A protein surface that mixes small hydrophobic side chains with hydroxyls and charges poses a double problem: a binder must cover the nonpolar atoms while compensating any polar group it takes away from water. Here that surface belongs to a polyketide cyclase/dehydrase from Pseudidiomarina, and its partner is a 72-residue minibinder. All structures and binding effects described here are computed, not measured.

Target sequence: MIKSAGFKLIVALATVTFTVSAAAEVTDSRHDGFTLNFERRLPVNPVGAFAAMTSEIDNWWIAAHTWYGDSQNMYLDAKLGGCLCEVAKQGQTEHLRVIKVEPGKLIRFSGGLGPLQGEGLHGVMDWRLQATDDPNQSILKVYYRVGGYSPNDLSEWAPAVDGVLQQQMDSLKAYLEQ

Starting binder: LKAKPIFEYMTGEELGDLTDDETALVIRLYDKLKRAHKRARLGEGDPDDVEQMIRDAEAELKEAIREIRAAK

Predicted starting complex, target first:
């Protein structure tokens, strides 16, 4: 007989994870912070994807999302204490600092991307790569959690930050498809 | 002059077959090469020294790849 109701608890947990991953790239948004999660299937194995997304960043990072207007100024030093940096004649900035690297698998950053930096905000961003059963593919998972004191409602910024990251990773994917 | 993409040094299939230690080595050496090319583009340092850094970094990458291939 059906005495064990405990078996049905699995459905509740699966429902929570499924709805978050399938529907929204902004997975949590509040006055004092937000969390972004999304993924892309890339047409290249994880090692090739890692090299492209780090060492070749100046070939795919969108110029409209730079401080100084030229993608060729972008630079990613993928080692502990390195940076995602922009260096131009007009000036230079650290967009993000590298705080963890597992080559071919993960790069983790700290910091406030772009205009978030000047707002006294901080965050943690992951670019995580996973293999698939296709040796010429990988899955890129992007995570970014941002928070801090702000006189502004940070939930109002989350869609724009998400949109920028989505555009960047679409640009990376298009670069790899060439 | 830009550095060649990593796929001009190793095929996608070869990259996918690397061990974890080989992956870390190849990525590190390729990044070193890309950084030397970036220094040249920015005009940092003595141009002759930076050109030598590029040649040395590329030779080091090619040697590591050769050794990986020979171990197969």
């Amino acid at each position: 007989m059906i005495k064990s109701a405990g078996f049905k608890l699995i459905v509740a947990l699966a429902t929570v994870t499924f709805t978050v991953s399938a529907a929204a790239e902004v997975t949590d948004s509040r006055h004092d912070g937000f969390t972004l999660n999304f993924e892309r299937r890339l047409p290249v194995n994880p090692v090739g994807a890692f090299a492209a997304m780090t060492s070749e960043i100046d070939n795919w990072w969108i110029a409209a999302h730079t401080w100084y207007g030229d993608s060729q100024n972008m630079y990613l030093d993928a080692k502990l204490g390195g940076c995602l940096c922009e260096v131009a004649k007009q000036g230079q900035t650290e967009h993000l600092r590298v705080i963890k690297v597992e080559p071919g698998k993960l790069i983790r950053f700290s910091g406030g991307l772009g205009p978030l930096q000047g707002e006294g905000l901080h965050g943690v961003m992951d670019w995580r790569l996973q293999a698939t059963d296709d040796p010429n593919q990988s899955i890129l998972k992007v995570y970014y959690r941002v928070g801090g004191y702000s006189p502004n409602d940070l939930s109002e910024w989350a869609p724009a930050v998400d949109g920028v990251l989505q555009q960047q990773m679409d640009s990376l994917k298009a670069y790899l498809e060439q | 002059l830009k550095a060649k993409p990593i796929f001009e040094y190793m095929t996608g299939e070869e990259l996918g077959d690397l061990t974890d230690d080989e992956t870390a080595l190849v990525i590190r050496l390729y990044d070193k090469l890309k950084r030397a090319h970036k220094r040249a583009r920015l005009g940092e340092g003595d141009p002759d020294d930076v050109e030598q850094m590029i040649r040395d970094a590329e030779a080091e990458l090619k040697e590591a790849i050769r050794e990986i291939r020979a171990a197969k």

Each candidate makes one substitution in the best design so far, the incumbent, and is compared with it.

We begin with D31→I in the binder's second helix, where the aspartate hydrogen-bonds to target S55 and lies near the like charge of target D77. The substitution is predicted to reduce affinity, and the candidate has no reliable binding pose. Losing the hydrogen bond may cost more than relieving the repulsion gains.

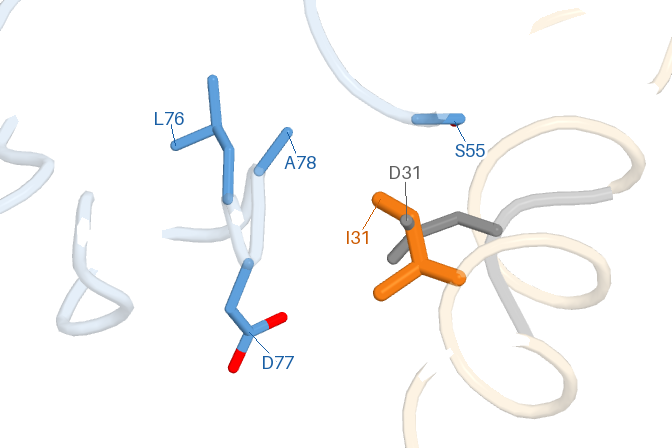
D31→I is shown with the old side chain in gray, the new one in orange, and target S55, L76, D77 and A78 in blue. Dashes in these pictures mark polar contacts in a single prediction; a bond that most other predictions lack is treated as absent in the text.

In the first helix, L15→Y replaces a leucine that rests against target V47. The predicted verdict is unfavorable. With no dependable pose to inspect, we can only suppose that the larger ring fits poorly beside the valine.

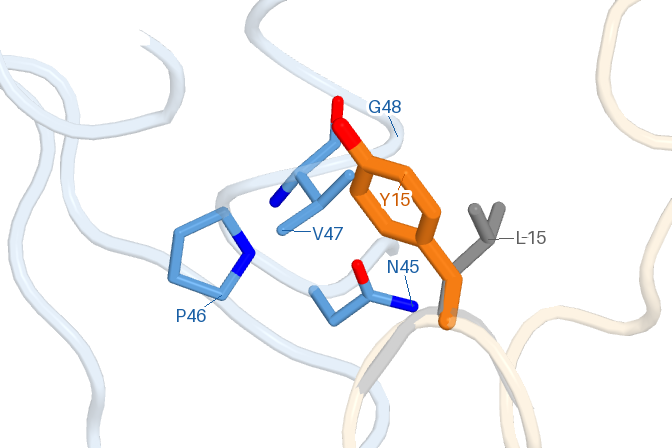
L15→Y is overlaid on the incumbent's pose near target N45, V47 and G48.

K2→L changes a lysine in the binder's opening loop that hydrogen-bonds to target N59. The calculation places it far below the incumbent, with no convincing docked arrangement. A leucine side chain cannot make that bond, although this alone hardly explains so large a drop.

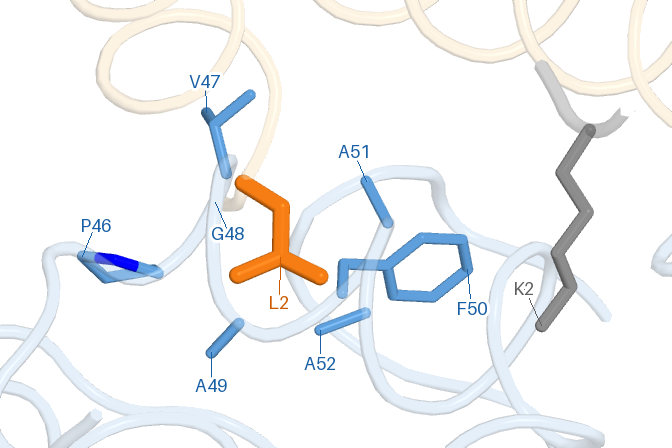
K2→L is overlaid on the incumbent's pose beside target residues P46 through A52.

Binder I27, on the second helix, sits against a hydrophobic patch formed by target V47, F50 and P103. The I27→Y substitution is predicted to reduce affinity sharply. The binder's placement becomes uncertain, plausibly because the patch cannot accommodate a long ring with a polar tip.

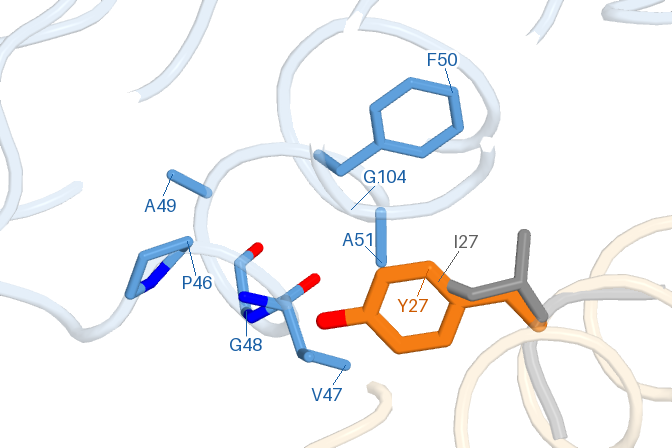
I27→Y is superimposed on the incumbent's pose near target V47, F50 and A51.

I27→A presents just a methyl group to the same three target residues. Here the computed verdict is strongly unfavorable, and again no trustworthy pose emerges. Alanine probably leaves the patch uncovered, so the position seems to have a lower size limit as well as an upper one.

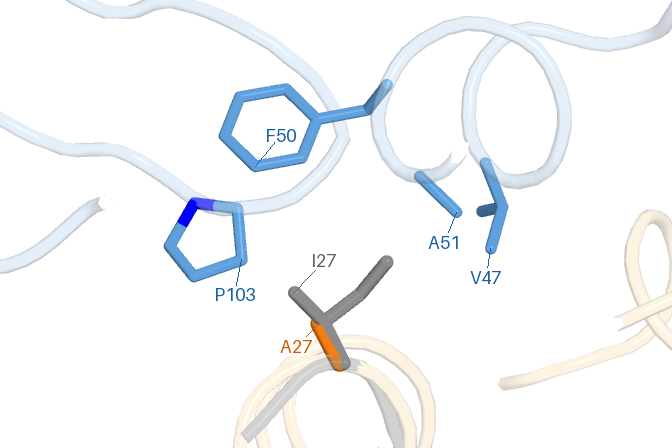
I27→A is shown with target V47, F50, A51 and P103.

One helical turn away, T23→W replaces a threonine touching target V47 and P103. Modelling places it far below the incumbent. The complex is poorly defined, and a likely cause is that the indole needs much more room than threonine occupies.

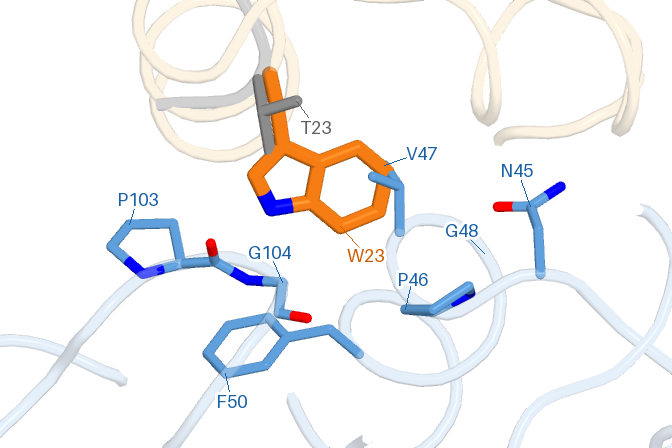
T23→W is superimposed on the incumbent's pose near target V47, F50 and P103.

T23→M offers target V47 and P103 a flexible, unbranched chain in place of that threonine. This substitution is expected to weaken binding greatly, and it yields no reliable pose. Flexibility is apparently not enough: the site may prefer a short, branched residue.

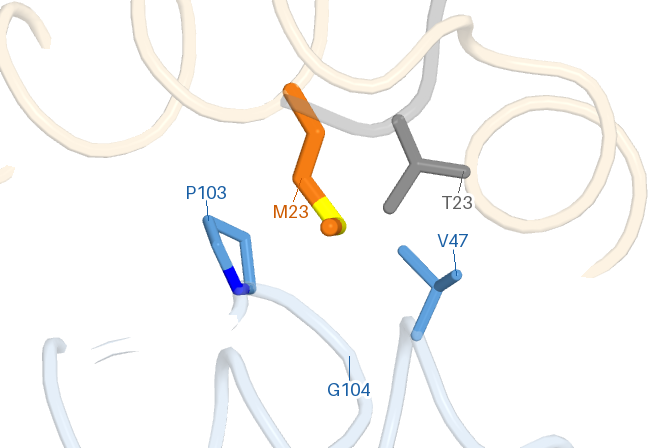
T23→M is shown with target V47, P103 and G104.

Farther along the second helix, R35→N replaces an arginine that lies against target Y75 and D77, forming a salt bridge with D77 while close to the positive charge of target K79. The predicted verdict is strongly favorable, and this candidate replaces the starting design as incumbent. N35 only grazes Y75 and D77, while binder L42 gains a contact with target V87. Removing bulk and charge near K79 may let the helix settle better. A salt bridge has to be judged together with the other charges around it.

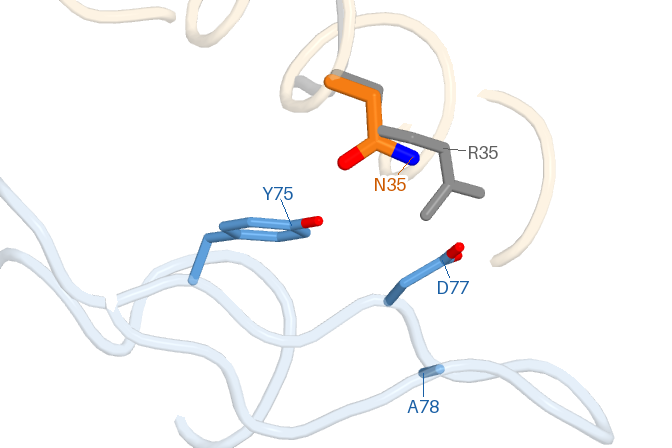
R35→N is shown with target Y75, D77 and A78.

With N35 in place, consider K34→M. The lysine touches target S55, hydrogen-bonds to its backbone and forms a salt bridge with target D58. The prediction places this candidate above the incumbent, so M34 is kept. Methionine retains only the packing against S55, and binder R41 gains a hydrogen bond to target Q72. One reading is that methionine covers this spot without the cost of stripping water from a charge.

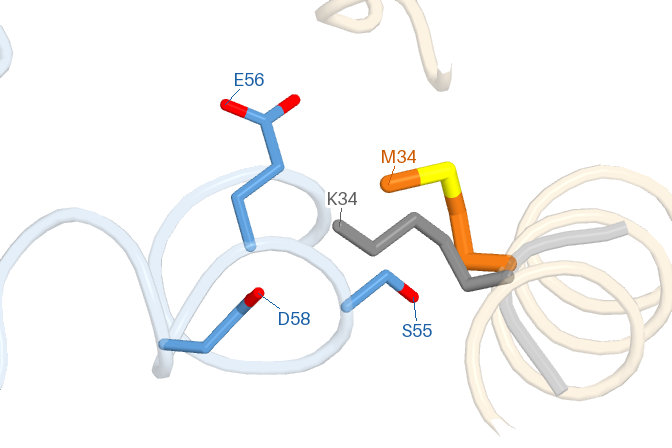
K34→M is shown with target S55, E56 and D58.

L18→Y alters the loop between the binder's first two helices, where leucine only brushes target V47. The substitution is predicted to reduce affinity severely, leaving no credible pose. So light a contact does not explain the result, though the leucine may help hold the binder's own helices in position.

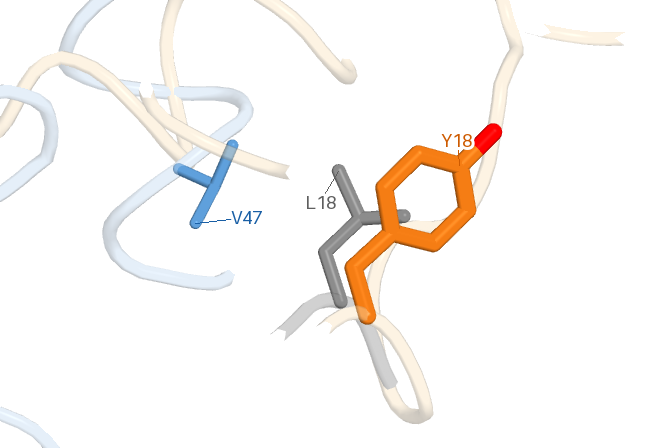
L18→Y is overlaid on the incumbent's pose beside target V47.

Y30→R replaces a second-helix tyrosine that lies across target A51, S55 and E56 and hydrogen-bonds to E56. The modelled verdict is unfavorable. Arginine forms a salt bridge with E56 and both touches and hydrogen-bonds to S55, while binder I6 and L15 pick up target A52 and G48, respectively. However, position 30 no longer covers A51, and binder D31 loses its hydrogen bond to S55. The new interactions apparently do not repay those losses.

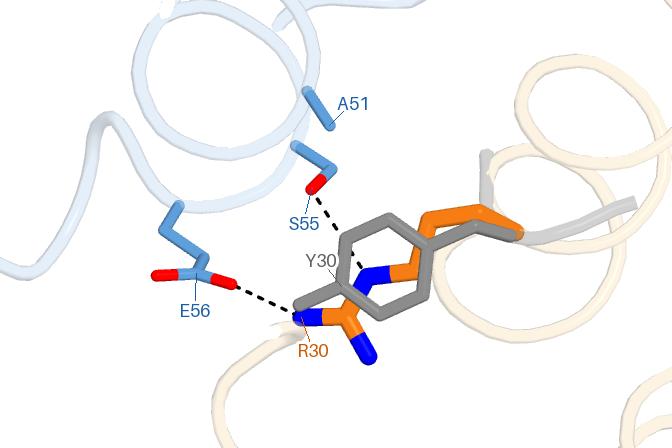
Y30→R is shown with target A51, S55 and E56.

I27→L exchanges one isomer for another at a position that, in the incumbent, touches target F50 and P103. The calculation ranks it above the incumbent, and L27 is carried forward. Leucine keeps both contacts and also reaches target V47 and A51. Moving the branch point probably lets the same volume match the patch better, without the excess of tyrosine or the shortfall of alanine.

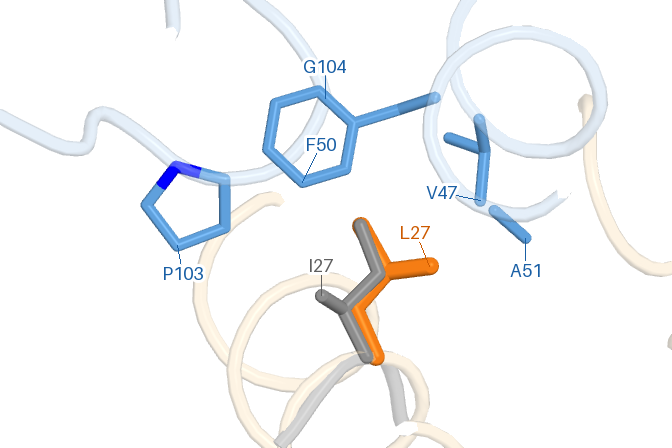
I27→L is shown with target V47, F50, A51 and P103.

In the opening loop, F7→E replaces a phenylalanine lying against target V44 and G48. The substitution is predicted to enhance affinity and joins the incumbent. E7 still touches V44, and three contacts appear elsewhere: binder L15 with target N45, binder D31 with target S55, and binder L42 with target Q72. D31 also escapes the like charge of target D77. In exchange, binder I6 loses a backbone hydrogen bond to target E56, and binder N35 loses a hydrogen bond it had with D77. The benefit may therefore come from a resettling of the whole interface.

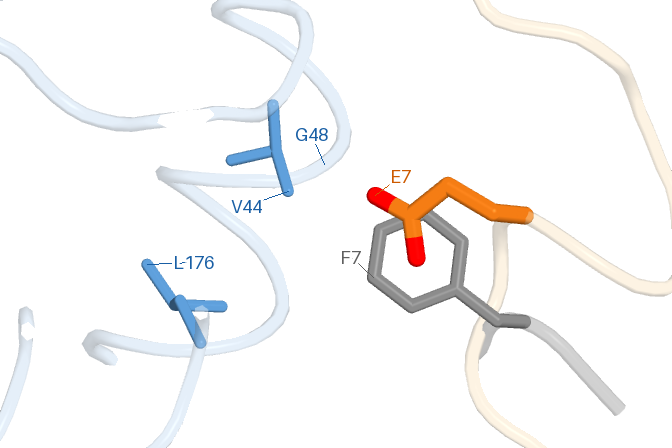
F7→E is shown with target V44, G48 and L176.

L27→H puts an imidazole where leucine covers target V47, F50, A51 and P103. The computed verdict is strongly unfavorable. Histidine keeps only F50 and P103, and binder A24 parts from P103. Binder D31 loses its packing against target S55 and is again near target D77. A flat, polar ring seems a poor match for this patch, with effects that spread along the helix.

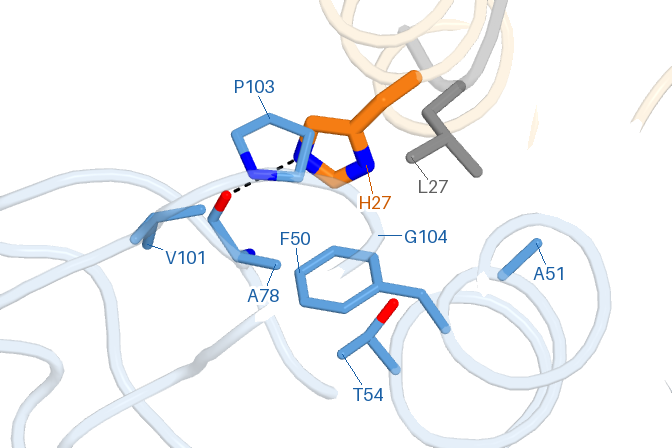
L27→H is shown with target F50, A51, T54 and P103.

T23→Y places a phenol where the binder's threonine still meets target V47 and P103. Modelling puts it far below the incumbent, with no settled pose. As with tryptophan and methionine, crowding is the simplest inference.

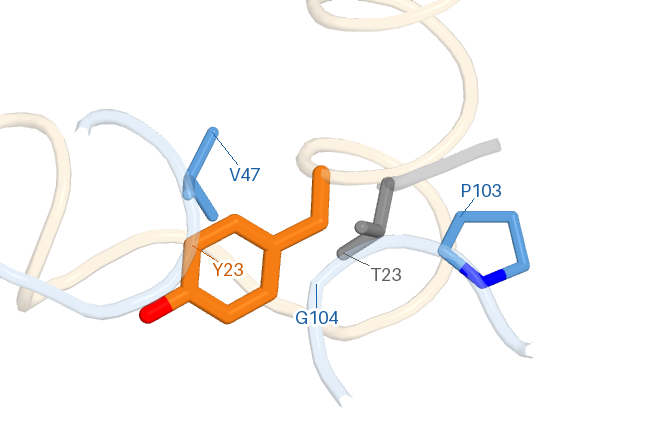
T23→Y is shown with target V47, P103 and G104.

I6→E changes an opening-loop isoleucine that rests on target A51. The substitution is expected to reduce affinity greatly, and the binder cannot be placed with confidence. A carboxylate against alanine's methyl group would presumably shed water without gaining a polar partner.

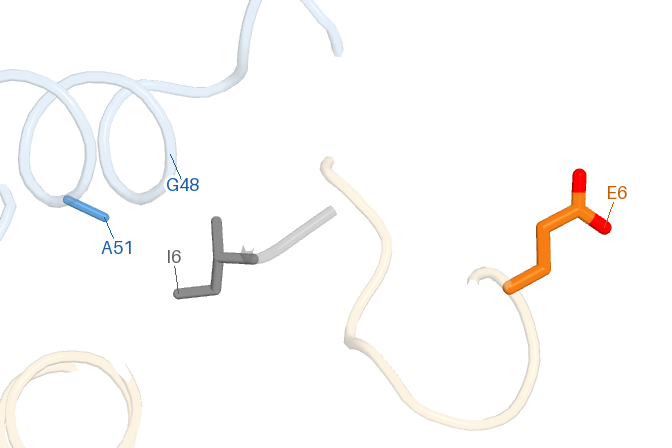
I6→E is superimposed on the incumbent's pose near target G48 and A51.

Next door, E7→I replaces the glutamate that touches target V44. The predicted verdict is unfavorable, so E7 stays. Isoleucine makes no consistent contact with the target, the three packing contacts that arrived with glutamate disappear, and binder D31 is back near target D77. Binder I6 regains its backbone hydrogen bond to target E56 and binder K38 touches target Y75, apparently without making up the difference. This suggests that hydrophobicity has little to offer at position 7.

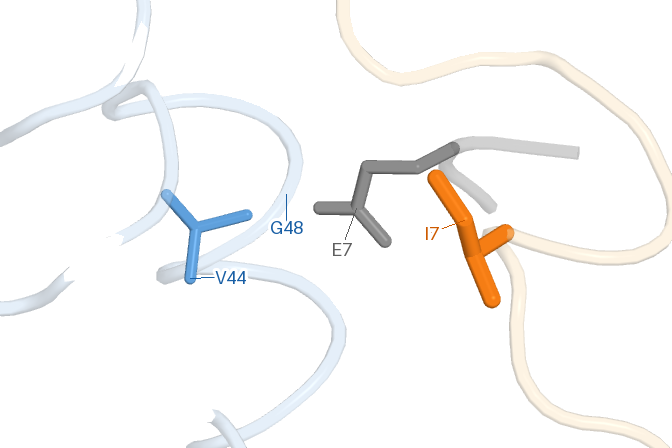
E7→I is shown with target V44 and G48.

The best design overall carries F7→E, I27→L, K34→M and R35→N. It is predicted to bind far better than the starting design, and its interface is modelled with confidence.

Final binder: LKAKPIEEYMTGEELGDLTDDETALVLRLYDKLMNAHKRARLGEGDPDDVEQMIRDAEAELKEAIREIRAAK

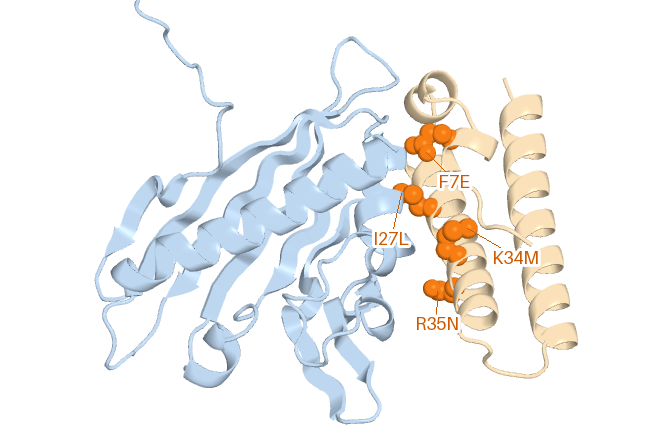
The final complex is shown with the target in pale blue, the binder in pale orange, and side chains that differ from the start as orange spheres.

Against this target, the predictions favor a closely fitted nonpolar center. Binder position 27 does best with a medium-sized aliphatic side chain over target V47, F50, A51 and P103, with leucine ahead of isoleucine and with alanine, tyrosine and histidine far behind. Around it they favor a compact T23, aliphatic I6, L15 and L18, and the ring of Y30 across target A51, S55 and E56.

Polar contacts border that center in the final model. Binder D20 pairs with target K105, binder K38 and R41 engage target D58 and Q72, and binder G12 and D31 hydrogen-bond to target N45 and S55, respectively. Of these, only D31 is tested by substitution, and it outranks isoleucine. The predictions also prefer neutral M34 and N35 to the original positive residues, glutamate to either hydrophobic residue at position 7, and lysine to leucine at position 2. They argue against extra bulk at binder positions 15, 18 and 23, and against charge at 6 and 30, where the binder covers target A51.